The surface this binder covers belongs to a TolC family protein from Prevotella, and the sequence shown may be only one domain of it. Proteins of this family are best known as outer-membrane channels for export. The binder lies along helices of the target, from Tyr72 to Tyr119, and reaches a loop containing Gly122 and Ile124. Much of this surface is greasy or aromatic. Ile86, Met89 and Ile90 sit toward one end, Leu97 and Leu101 lie in the middle, and Ile108, Tyr112 and Tyr115 sit toward the other end. Polar and charged residues are mixed in, among them Ser93, Asn94, Glu100, Arg107 and Arg118.

Target sequence: MGVGVKYSLSSLFKSNKTIRRAKEQLRLSNTAHSVAAETVNNNMQQAYTMHKQSFVELRTQQKSVELAQQNYQVVSNRYNNQLALITDMIDASNIKLNAELQEVNARINIAYTYYNVRYAAGNI

The binder is a small protein of 94 residues that meets the target with two helices, called here the first and the second. In the starting model, Phe17 on the first helix rests against the target's Ile108. On the second helix, Leu69 covers Ile86 and Met89, Gln76 hydrogen-bonds to Ser93 and Asn94, and Leu87 covers Val104, Arg107 and Ile108.

Starting binder: QDIEKLNPSLKFFKKLFAVIAQLAQMPGGVKKFTSKITKKLLKLIKKDKDDKDKDKDKDKDDKRQKRLLKEVEAQQRKILKAAEELLKQIEKMA

The two are predicted to dock like this:
């Protein structure tokens, strides 16, 4: 009868070690899951920040287009009054086109960063 | 790789986007591109020039300058239209 009680105590100590090992494996697994979740969350926040920044960039390029359009009108008026050369007109036209292309590129980047947000969200 | 098979227009959009991004990010890239076209057009105009009417060269020079400006702006409009068409197709996909 006393031998059965001693084996019961030994079984209790072995159960505690097994429980402690299982708890430690669970903590390591939870830590790995937490690191993966934090990495995915950081990627999503970066994608969302870039998407928000793309709208600010569009507004900057829209202002650049407006300035280039105004410059084109000034140079055109000077050209029509023989105060500017044809090369001045070509230069003003090229500057305006460059600004217009940068605006289109900014709009494309809005769409591209939108896709990146959707892609980052789909990997959750 | 499989995304491009699901949307065959994506390969075309990637090509156009790469060209537009290269032009937009390079200072003077648009001017450099249109300057080459401008020089080619000037050579073609000079080959057709008749030297016998030198007293009317001022009026011919003015007409030539306006034609050159129109040709440069037409090429610029083609580039912009291609970029805007790409944008519209991307916006439809979104």
């Amino acid at each position: 009868m006393g031998v059965g009680v001693k084996y019961s105590l030994s079984s209790l100590f072995k159960s505690n070690k097994t429980i402690r090992r299982a708890k430690e494996q669970l903590r390591l697994s939870n830590t790995a899951h937490s690191v993966a979740a934090e990495t995915v969350n950081n990627n999503m926040q970066q994608a969302y920040t870039m998407h928000k920044q793309s709208f600010v960039e569009l507004r900057t390029q829209q202002k650049s287009v407006e300035l280039a359009q105004q410059n084109y009108q000034v140079v055109s008026n000077r050209y029509n009054n023989q105060l500017a050369l044809i090369t001045d007109m070509i230069d003003a036209s090229n500057i305006k086109l460059n600004a217009e292309l940068q605006e289109v590129n900014a709009r494309i980047n809005i769409a591209y960063t939108y896709y990146n947000v959707r892609y980052a969200a789909g990997n959750i | 790789q499989d995304i491009e098979k699901l949307n065959p227009s994506l390969k075309f959009f990637k090509k156009l986007f790469a060209v537009i991004a290269q032009l937009a990010q390079m200072p003077g890239g648009v001017k450099k591109f249109t300057s080459k076209i401008t020089k080619k057009l000037l050579k073609l105009i000079k080959k057709d020039k008749d030297d016998k009417d030198k007293d009317k060269d001022k009026d011919k020079d003015d007409k030539r300058q306006k034609r050159l400006l129109k040709e440069v702006e037409a090429q610029q409009r083609k580039i912009l239209k291609a970029a805007e068409e790409l944008l519209k197709q991307i916006e439809k996909m979104a």

Everything described here, structures and verdicts alike, is a prediction model's view of the interface, not a laboratory result. Each step tries one or two changes on the best design so far, called the baseline. A change is kept only if the new design is predicted to be better.

The first step makes two changes to the second helix of the starting design: glutamine 65 to isoleucine and methionine 93 to leucine. Gln65 lies against the target's Ile86, and Met93 hydrogen-bonds to Tyr115 through its backbone. The pair is predicted to weaken binding by a large margin, so the baseline stays as it is. The model no longer settles on a trustworthy arrangement of the two proteins, so there are no new contacts to interpret. An isoleucine beside Ile86 looks reasonable on paper, and the contacts cannot say which change does the harm.

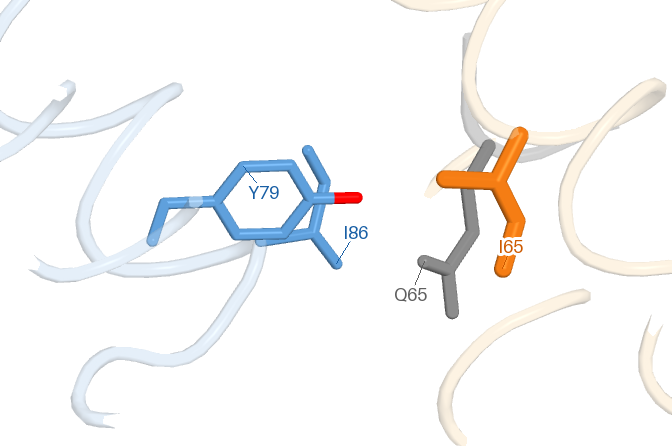
Glutamine 65 to isoleucine beside the target's Tyr79 and Ile86, with the old side chain in gray, the new one in orange and the target's residues in blue. These views use one predicted model apiece and draw its polar contacts as dashes; a bond that most other predictions lack is treated as absent in the text.

The next step again changes methionine 93 to leucine, this time together with proline 27 to glutamine on the first helix. Pro27 has no lasting contact with the target, while Met93 still offers its backbone hydrogen bond to Tyr115. Together the changes are computed to be favorable, and both enter the baseline. The binder shifts on the surface. Gln27 now lies against Leu101, Phe12 reaches Tyr112 and Tyr115, and Leu16 reaches Tyr112. In exchange, Leu93 loses the bond to Tyr115, Phe17 and Ile90 leave Ile108, and Gln76 lets go of Asn94. Proline fits poorly inside a helix, so relief there may contribute, but the two changes are not separated.

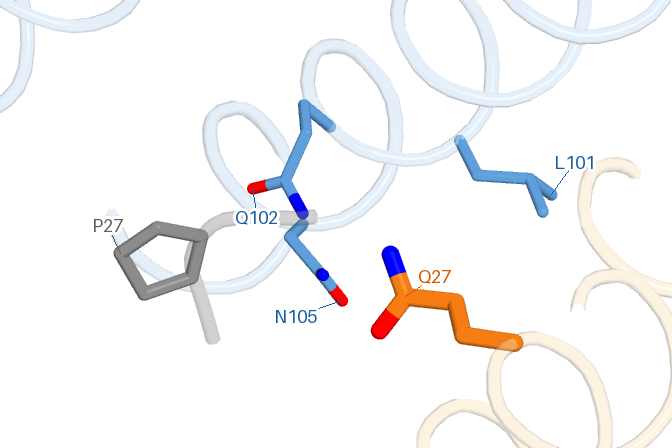
Proline 27 to glutamine near the target's Leu101, Gln102 and Asn105, with the old binder laid onto the new pose.

Now a single change, phenylalanine 13 to arginine on the first helix. Phe13 sits against the target's Tyr112 and Tyr115, next to the newly placed Phe12. The change is predicted to be harmless, neither better nor worse, and it is not carried forward. Arg13 makes no lasting contact, and Phe12 loses its hold on Tyr112, yet Gln76 regains its hydrogen bond to Asn94. That regained bond may offset part of the loss, though the contacts do not settle the matter.

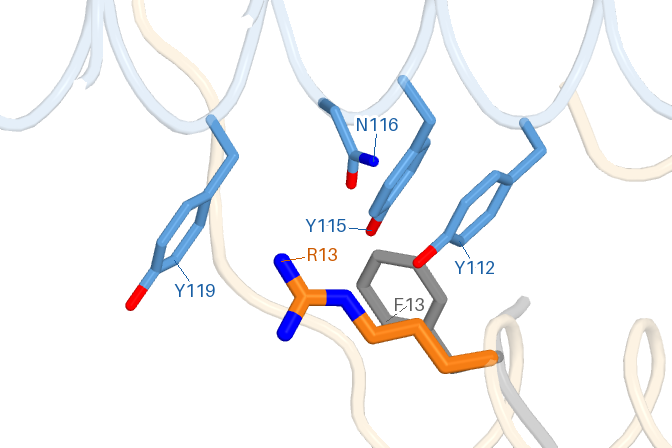
Phenylalanine 13 to arginine near the target's Tyr112, Tyr115, Asn116 and Tyr119.

Phenylalanine 12 to lysine comes next, paired with glutamine 76 to arginine. In the baseline, Phe12 rests on Tyr112 and Tyr115, while Gln76 hydrogen-bonds to Ser93 and also touches Leu97. The double change underperforms in silico, and the baseline is unchanged. Lys12 keeps only Tyr115. Arg76 forms a salt bridge with Glu100 but also comes close to the target's Lys96, and it gives up the bond to Ser93. Repulsion between like charges is a plausible cost at position 76, but the loss of an aromatic ring at position 12 could matter as much.

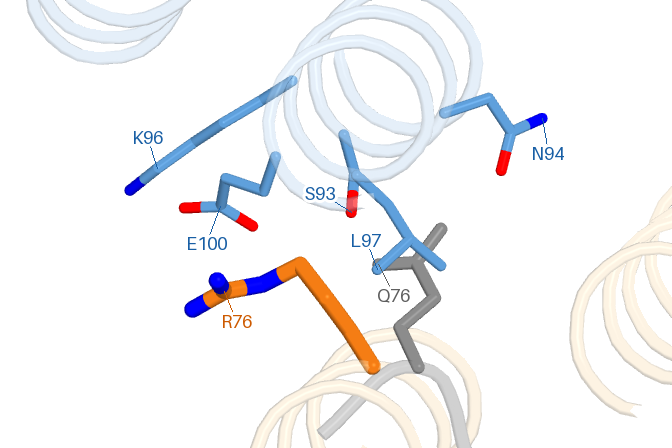
Glutamine 76 to arginine among the target's Ser93, Asn94, Lys96, Leu97 and Glu100.

On the second helix, isoleucine 79 to valine is a small trim. Ile79 packs against the target's Leu101, and valine is just as greasy but slightly smaller. Predicted affinity increases, and the change joins the baseline. Val79 keeps its place on Leu101. Far away on the first helix, Lys5 now rests on Ile124, and the backbone of Pro8 hydrogen-bonds to Tyr115. The smaller side chain may simply fit better, but nothing in the contacts shows how it would bring about those distant gains.

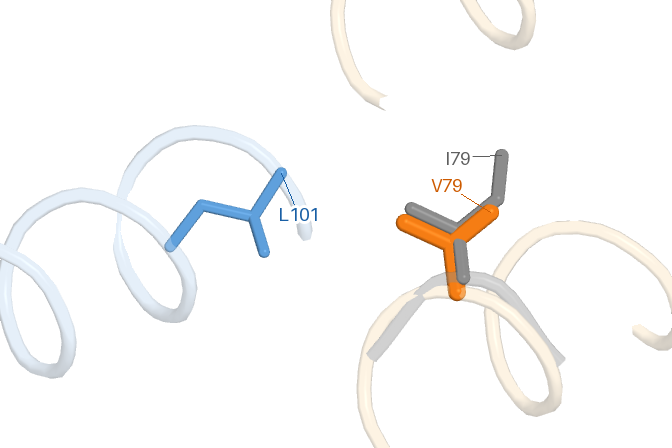
Isoleucine 79 to valine against the target's Leu101.

The next change is threonine 38 to aspartate, on the first helix. Thr38 only grazes the target's Ile90, at the edge of a greasy patch. This one is computed to be unfavorable, and the baseline keeps its threonine. Asp38 merely brushes Thr87, and the binder shifts. Leu41 comes off Ile90, Lys5 leaves Ile124, and Pro8 loses its backbone bond to Tyr115. A negative charge is likely a poor neighbor for Ile90 and the greasy side chains around it.

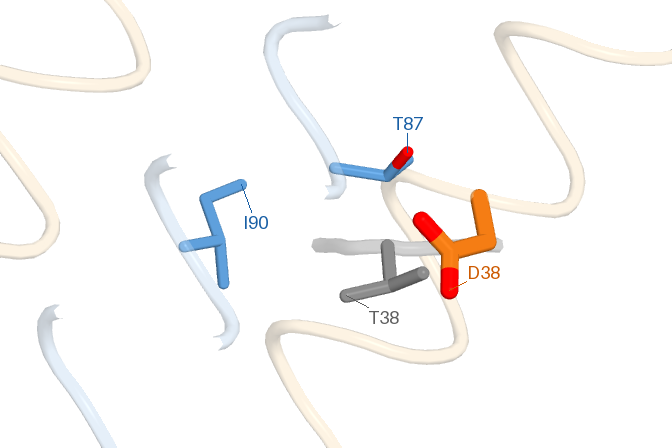
Threonine 38 to aspartate near the target's Thr87 and Ile90.

Two changes follow, one on each helix: serine 9 to lysine and valine 72 to tryptophan. Ser9 packs on Tyr115 and hydrogen-bonds to it through both backbone and side chain, whereas Val72 has no steady partner. Together they are predicted to be very harmful, and neither is kept. The contact list alone would not suggest this. Lys9 retains the backbone bond and touches Tyr115 and Tyr119, while Trp72 covers Ile90 and Asn94. One visible loss is the hydrogen bond from Lys5 to the backbone of Gly122. Tryptophan is far bulkier than valine and may strain the fit, but this is only a guess.

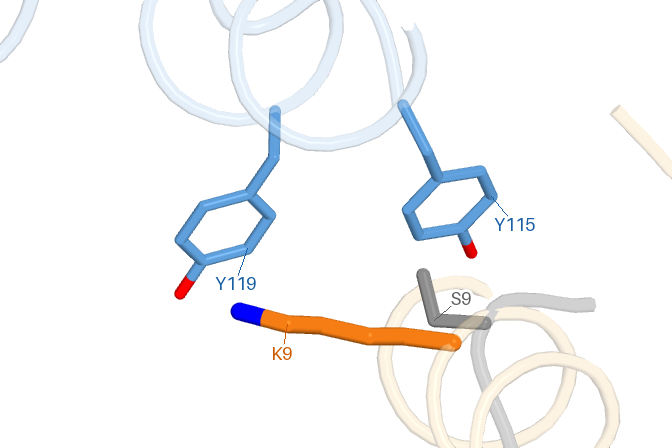
Serine 9 to lysine near the target's Tyr115 and Tyr119.

Leucine 87 to valine is another trim on the second helix, at a residue that rests on Arg107 and Ile108. In silico, the new design performs about as well as the baseline, which therefore stays. Val87 still covers Arg107 and Ile108 and also touches Val104. Glu91 gains a salt bridge with Arg107, while Lys5 loses its bond to the backbone of Gly122. A modest loss of greasy bulk seems tolerable here.

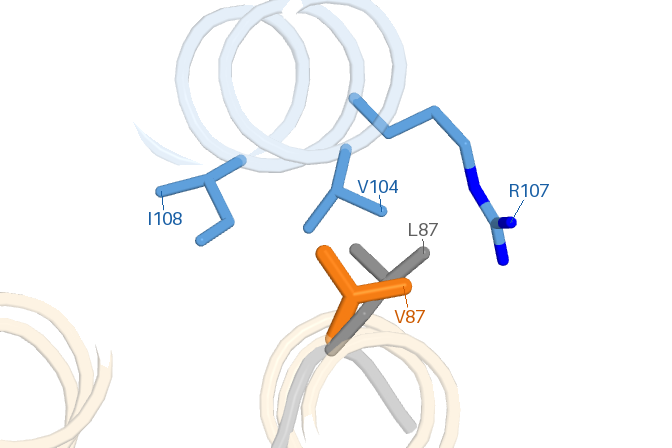
Leucine 87 to valine beside the target's Val104, Arg107 and Ile108.

Position 12 returns with phenylalanine 12 to arginine, joined by alanine 94 to asparagine at the binder's last residue. Phe12 covers Tyr112 and Tyr115, and Ala94 lies loosely near Ala111, Tyr114, Tyr115 and Arg118. The pair is predicted to weaken binding, so the baseline holds. Asn94 does gain a hydrogen bond to Tyr115. Arg12, however, keeps only Tyr115 and sits close to the target's Arg118, where two positive charges would be expected to repel each other. Which change weighs more remains open.

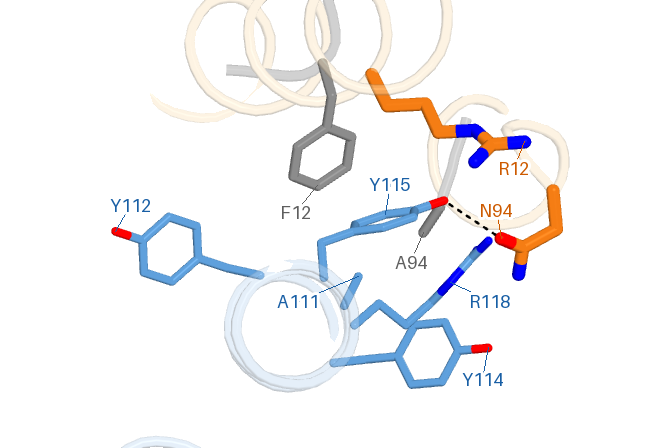
Phenylalanine 12 to arginine and alanine 94 to asparagine among the target's Ala111, Tyr112, Tyr114, Tyr115 and Arg118.

Both changes in the following step are on the second helix: leucine 69 to isoleucine and glutamate 73 to arginine. Leu69 covers Ile86 and Met89, and Glu73 hydrogen-bonds to Tyr72. Predicted affinity decreases, and the baseline is kept. Ile69 holds its old partners and adds Tyr79. Arg73 keeps the bond to Tyr72 and lies against its ring, but it also approaches Lys96. That meeting of positive charges is the likelier problem, though the pair was not split.

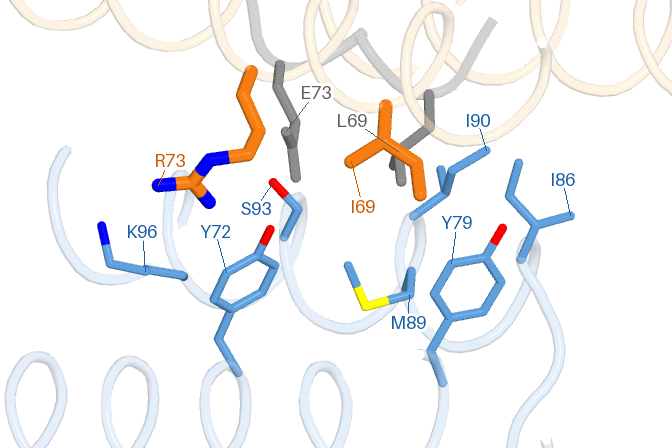
Leucine 69 to isoleucine and glutamate 73 to arginine near the target's Tyr72, Tyr79, Ile86, Met89, Ile90, Ser93 and Lys96.

Two contacts of the first helix are now altered at once, lysine 5 to serine and phenylalanine 12 to aspartate. The side chain of Lys5 hydrogen-bonds to the backbone of Gly122 and rests on Ile124, while Phe12 covers Tyr112 and Tyr115. The result underperforms the baseline in silico. Ser5 touches nothing steadily, and Asp12 keeps only Tyr115. Phe13 picks up Asn116 and Tyr119, and Leu16 picks up Tyr115, apparently without making up the difference. Serine is probably too short to replace lysine's reach, and aspartate lacks an aromatic ring, so either change could be to blame.

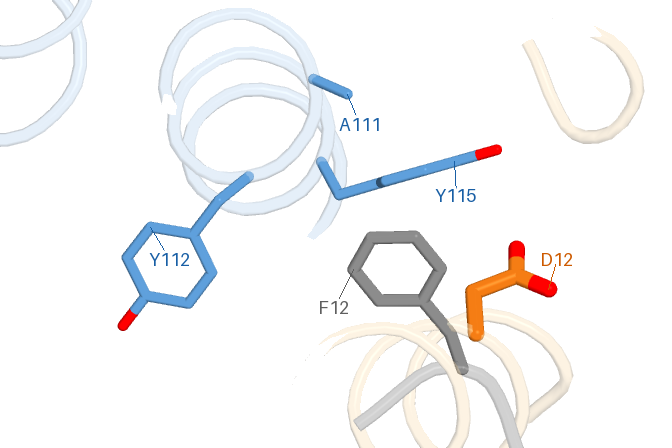
Phenylalanine 12 to aspartate near the target's Ala111, Tyr112 and Tyr115.

Threonine 34 to valine and glutamate 73 to methionine come together next. Thr34, on the first helix, just brushes Ile90 and Asn94, and Glu73 holds its hydrogen bond to Tyr72. The two are predicted to strengthen binding, and both enter the baseline. Val34 brushes the same residues as before. Met73 trades the hydrogen bond for packing against Tyr72. A greasy side chain suits an aromatic ring, which may be the reason, although valine 34 could share the credit.

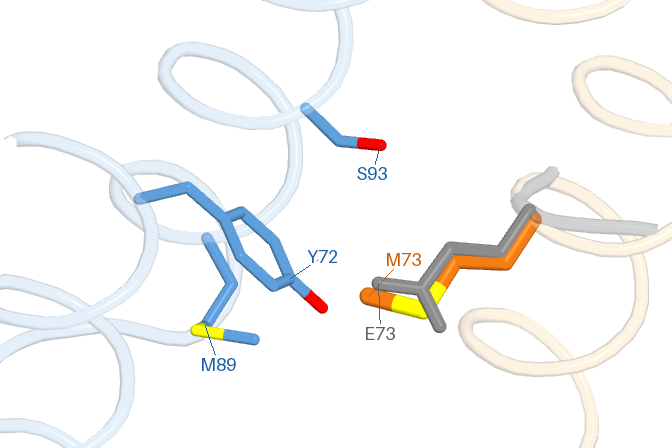
Glutamate 73 to methionine near the target's Tyr72, Met89 and Ser93.

Glutamine 76 to arginine is tried again on the new baseline, now with leucine 6 to isoleucine on the first helix. Leu6 has no steady contact, whereas Gln76 hydrogen-bonds to Ser93 and Asn94 and packs on Ser93 and Leu97. This combination is computed to be strongly unfavorable, and it is dropped. Ile6 still touches nothing. Arg76 again pairs with Glu100 while crowding Lys96, and both of glutamine's hydrogen bonds disappear. The likely lesson is that one good salt bridge does not pay for the clash of charge and the lost bonds, with the caveat that position 6 changed too.

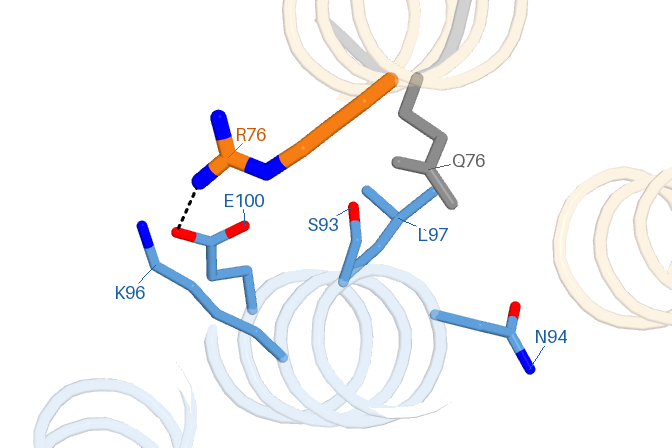
Glutamine 76 to arginine, on the newer baseline, among the target's Ser93, Asn94, Lys96, Leu97 and Glu100.

Lysine 31 to aspartate reverses a charge on the first helix, at a residue with no lasting contact. It is predicted to make no real difference, and the lysine stays. Asp31 gains a hydrogen bond to Asn94, and Gln27 gains one to Asn98, but Gln76 loses its own bond to Asn94. The new polar contacts may be little more than an exchange for the old one.

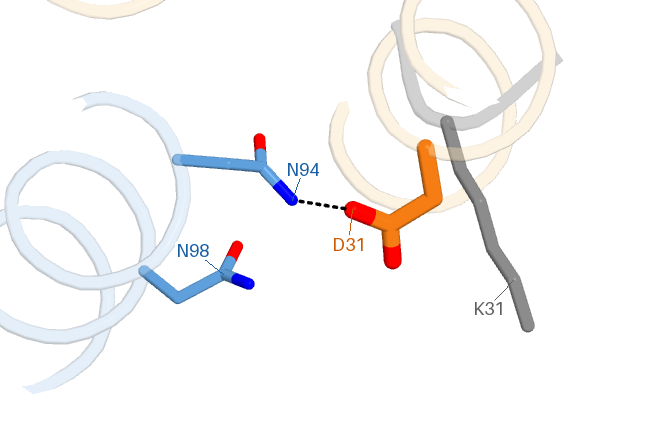
Lysine 31 to aspartate near the target's Asn94 and Asn98.

Next, methionine 73 to leucine is combined with isoleucine 90 to tyrosine, both on the second helix. Met73 packs on Tyr72, and Ile90 only grazes Ala111. Predicted affinity drops sharply, and the baseline remains. Leu73 scarcely reaches Tyr72 or Ser93, Tyr90 hardly meets Ile108, and Phe12 loses Tyr112. Leucine is shorter than methionine, which may explain the weak reach toward Tyr72, but the bulkier tyrosine may be just as responsible.

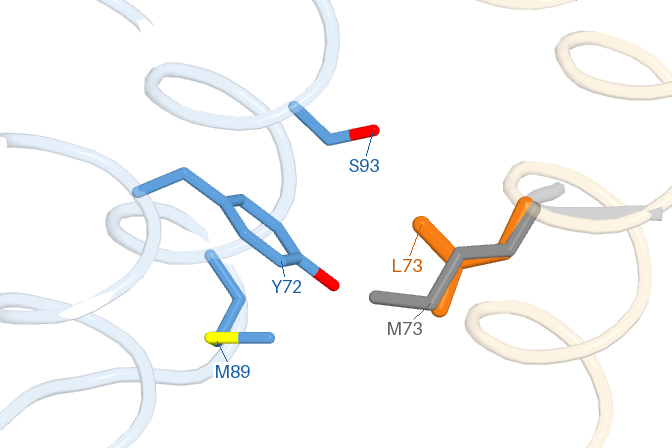
Methionine 73 to leucine near the target's Tyr72, Met89 and Ser93.

Phenylalanine 13 to alanine now joins a second trial of threonine 38 to aspartate. Phe13 packs on Tyr112 and Tyr115, and Thr38 grazes Ile90. The double change is predicted to be very harmful and is not kept. Ala13 holds only Tyr115, while Asp38 lies close to the target's Asp91. Repulsion between the two negative charges is a likely cost, and the lost aromatic ring may add to it.

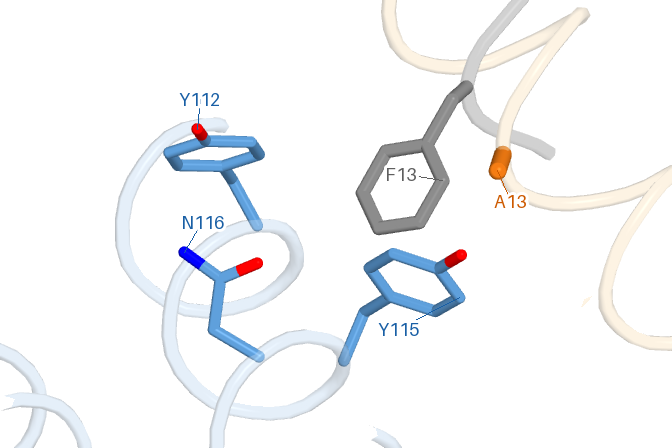
Phenylalanine 13 to alanine near the target's Tyr112, Tyr115 and Asn116.

Serine 9 to glutamine is paired with leucine 69 to lysine. In this baseline Ser9 sits loosely near Tyr115, Tyr119 and Ile124, and Leu69 covers Ile86 and Met89. The design is computed to be on a par with the baseline, so neither change is adopted. Gln9 hydrogen-bonds to Tyr119, and its backbone bonds to Tyr115. Lys69 still lies along Ile86 and Met89, perhaps because its long chain is itself largely greasy. Gln76 loses its bond to Asn94.

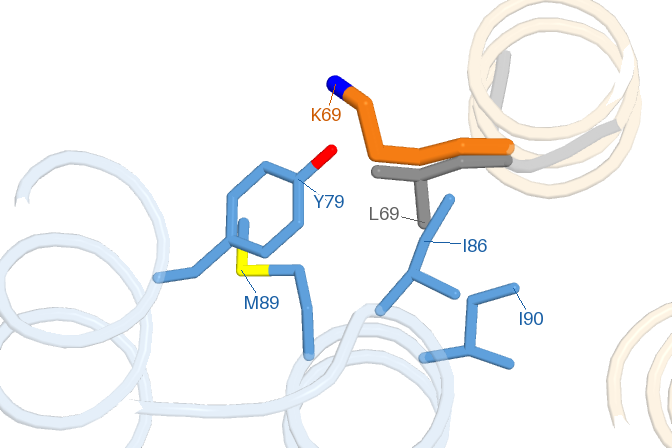
Leucine 69 to lysine near the target's Tyr79, Ile86, Met89 and Ile90, with the old binder laid onto the new pose.

Lysine 5 to glutamate is made alongside threonine 38 to aspartate. Lys5 bonds through its side chain to the backbone of Gly122 and touches Ile124, and Thr38 still only grazes Ile90. The outcome is a large predicted loss, and the baseline stands. Glu5 has no steady contact, and Asp38 again sits near Asp91. Gln76 also loses its bond to Asn94. Two like charges facing each other at position 38 probably hurt, and the lost grip at position 5 may deepen the damage.

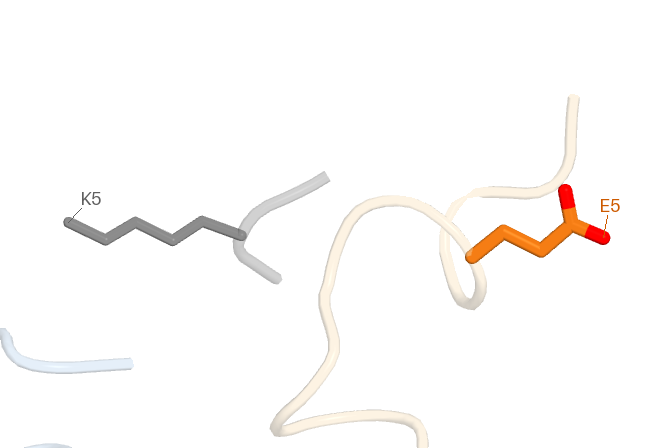
Lysine 5 to glutamate, with the old binder laid onto the new pose and no target residue close enough to be drawn.

The best design is therefore the baseline that has stood since threonine 34 became valine and glutamate 73 became methionine. It also carries glutamine 27, valine 79 and leucine 93, and it is predicted to be far better than the starting design.

Best design: QDIEKLNPSLKFFKKLFAVIAQLAQMQGGVKKFVSKITKKLLKLIKKDKDDKDKDKDKDKDDKRQKRLLKEVMAQQRKVLKAAEELLKQIEKLA

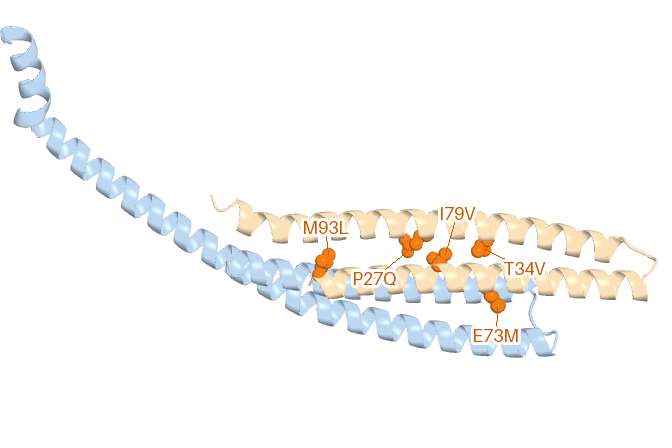
The whole complex, with the target in pale blue, the binder in pale orange and the side chains that differ from the start shown as orange spheres.

Taken together, the predictions favor a binder that meets this target mostly with greasy side chains and adds a few well-placed polar ones. At the Tyr112 and Tyr115 end, phenylalanine 12 looks valuable, since lysine, arginine and aspartate there all came with losses, though always beside a second change. Phenylalanine 13 is less clear, because arginine alone was harmless. Near Leu101, glutamine 27 and a trim valine 79 are favored, and only the valine was tested by itself. Next to Tyr72, methionine 73 looks better than glutamate, arginine or leucine, again only in paired tests.

Position 69 covers Ile86 and Met89 and may accept lysine as well as leucine, while position 87 accepts valine or leucine against Arg107 and Ile108. Glutamine 76 suits Ser93 and Asn94, and an arginine there is best avoided so close to Lys96. Lysine 5 appears useful for holding the loop at Gly122 and Ile124, although its replacements were never tested alone. The clearest warning concerns position 38, where aspartate was predicted to be harmful by itself and appeared in two large paired losses. It is best to keep negative charge away from Ile90 and Asp91, and to remember that all of this still awaits a test at the bench.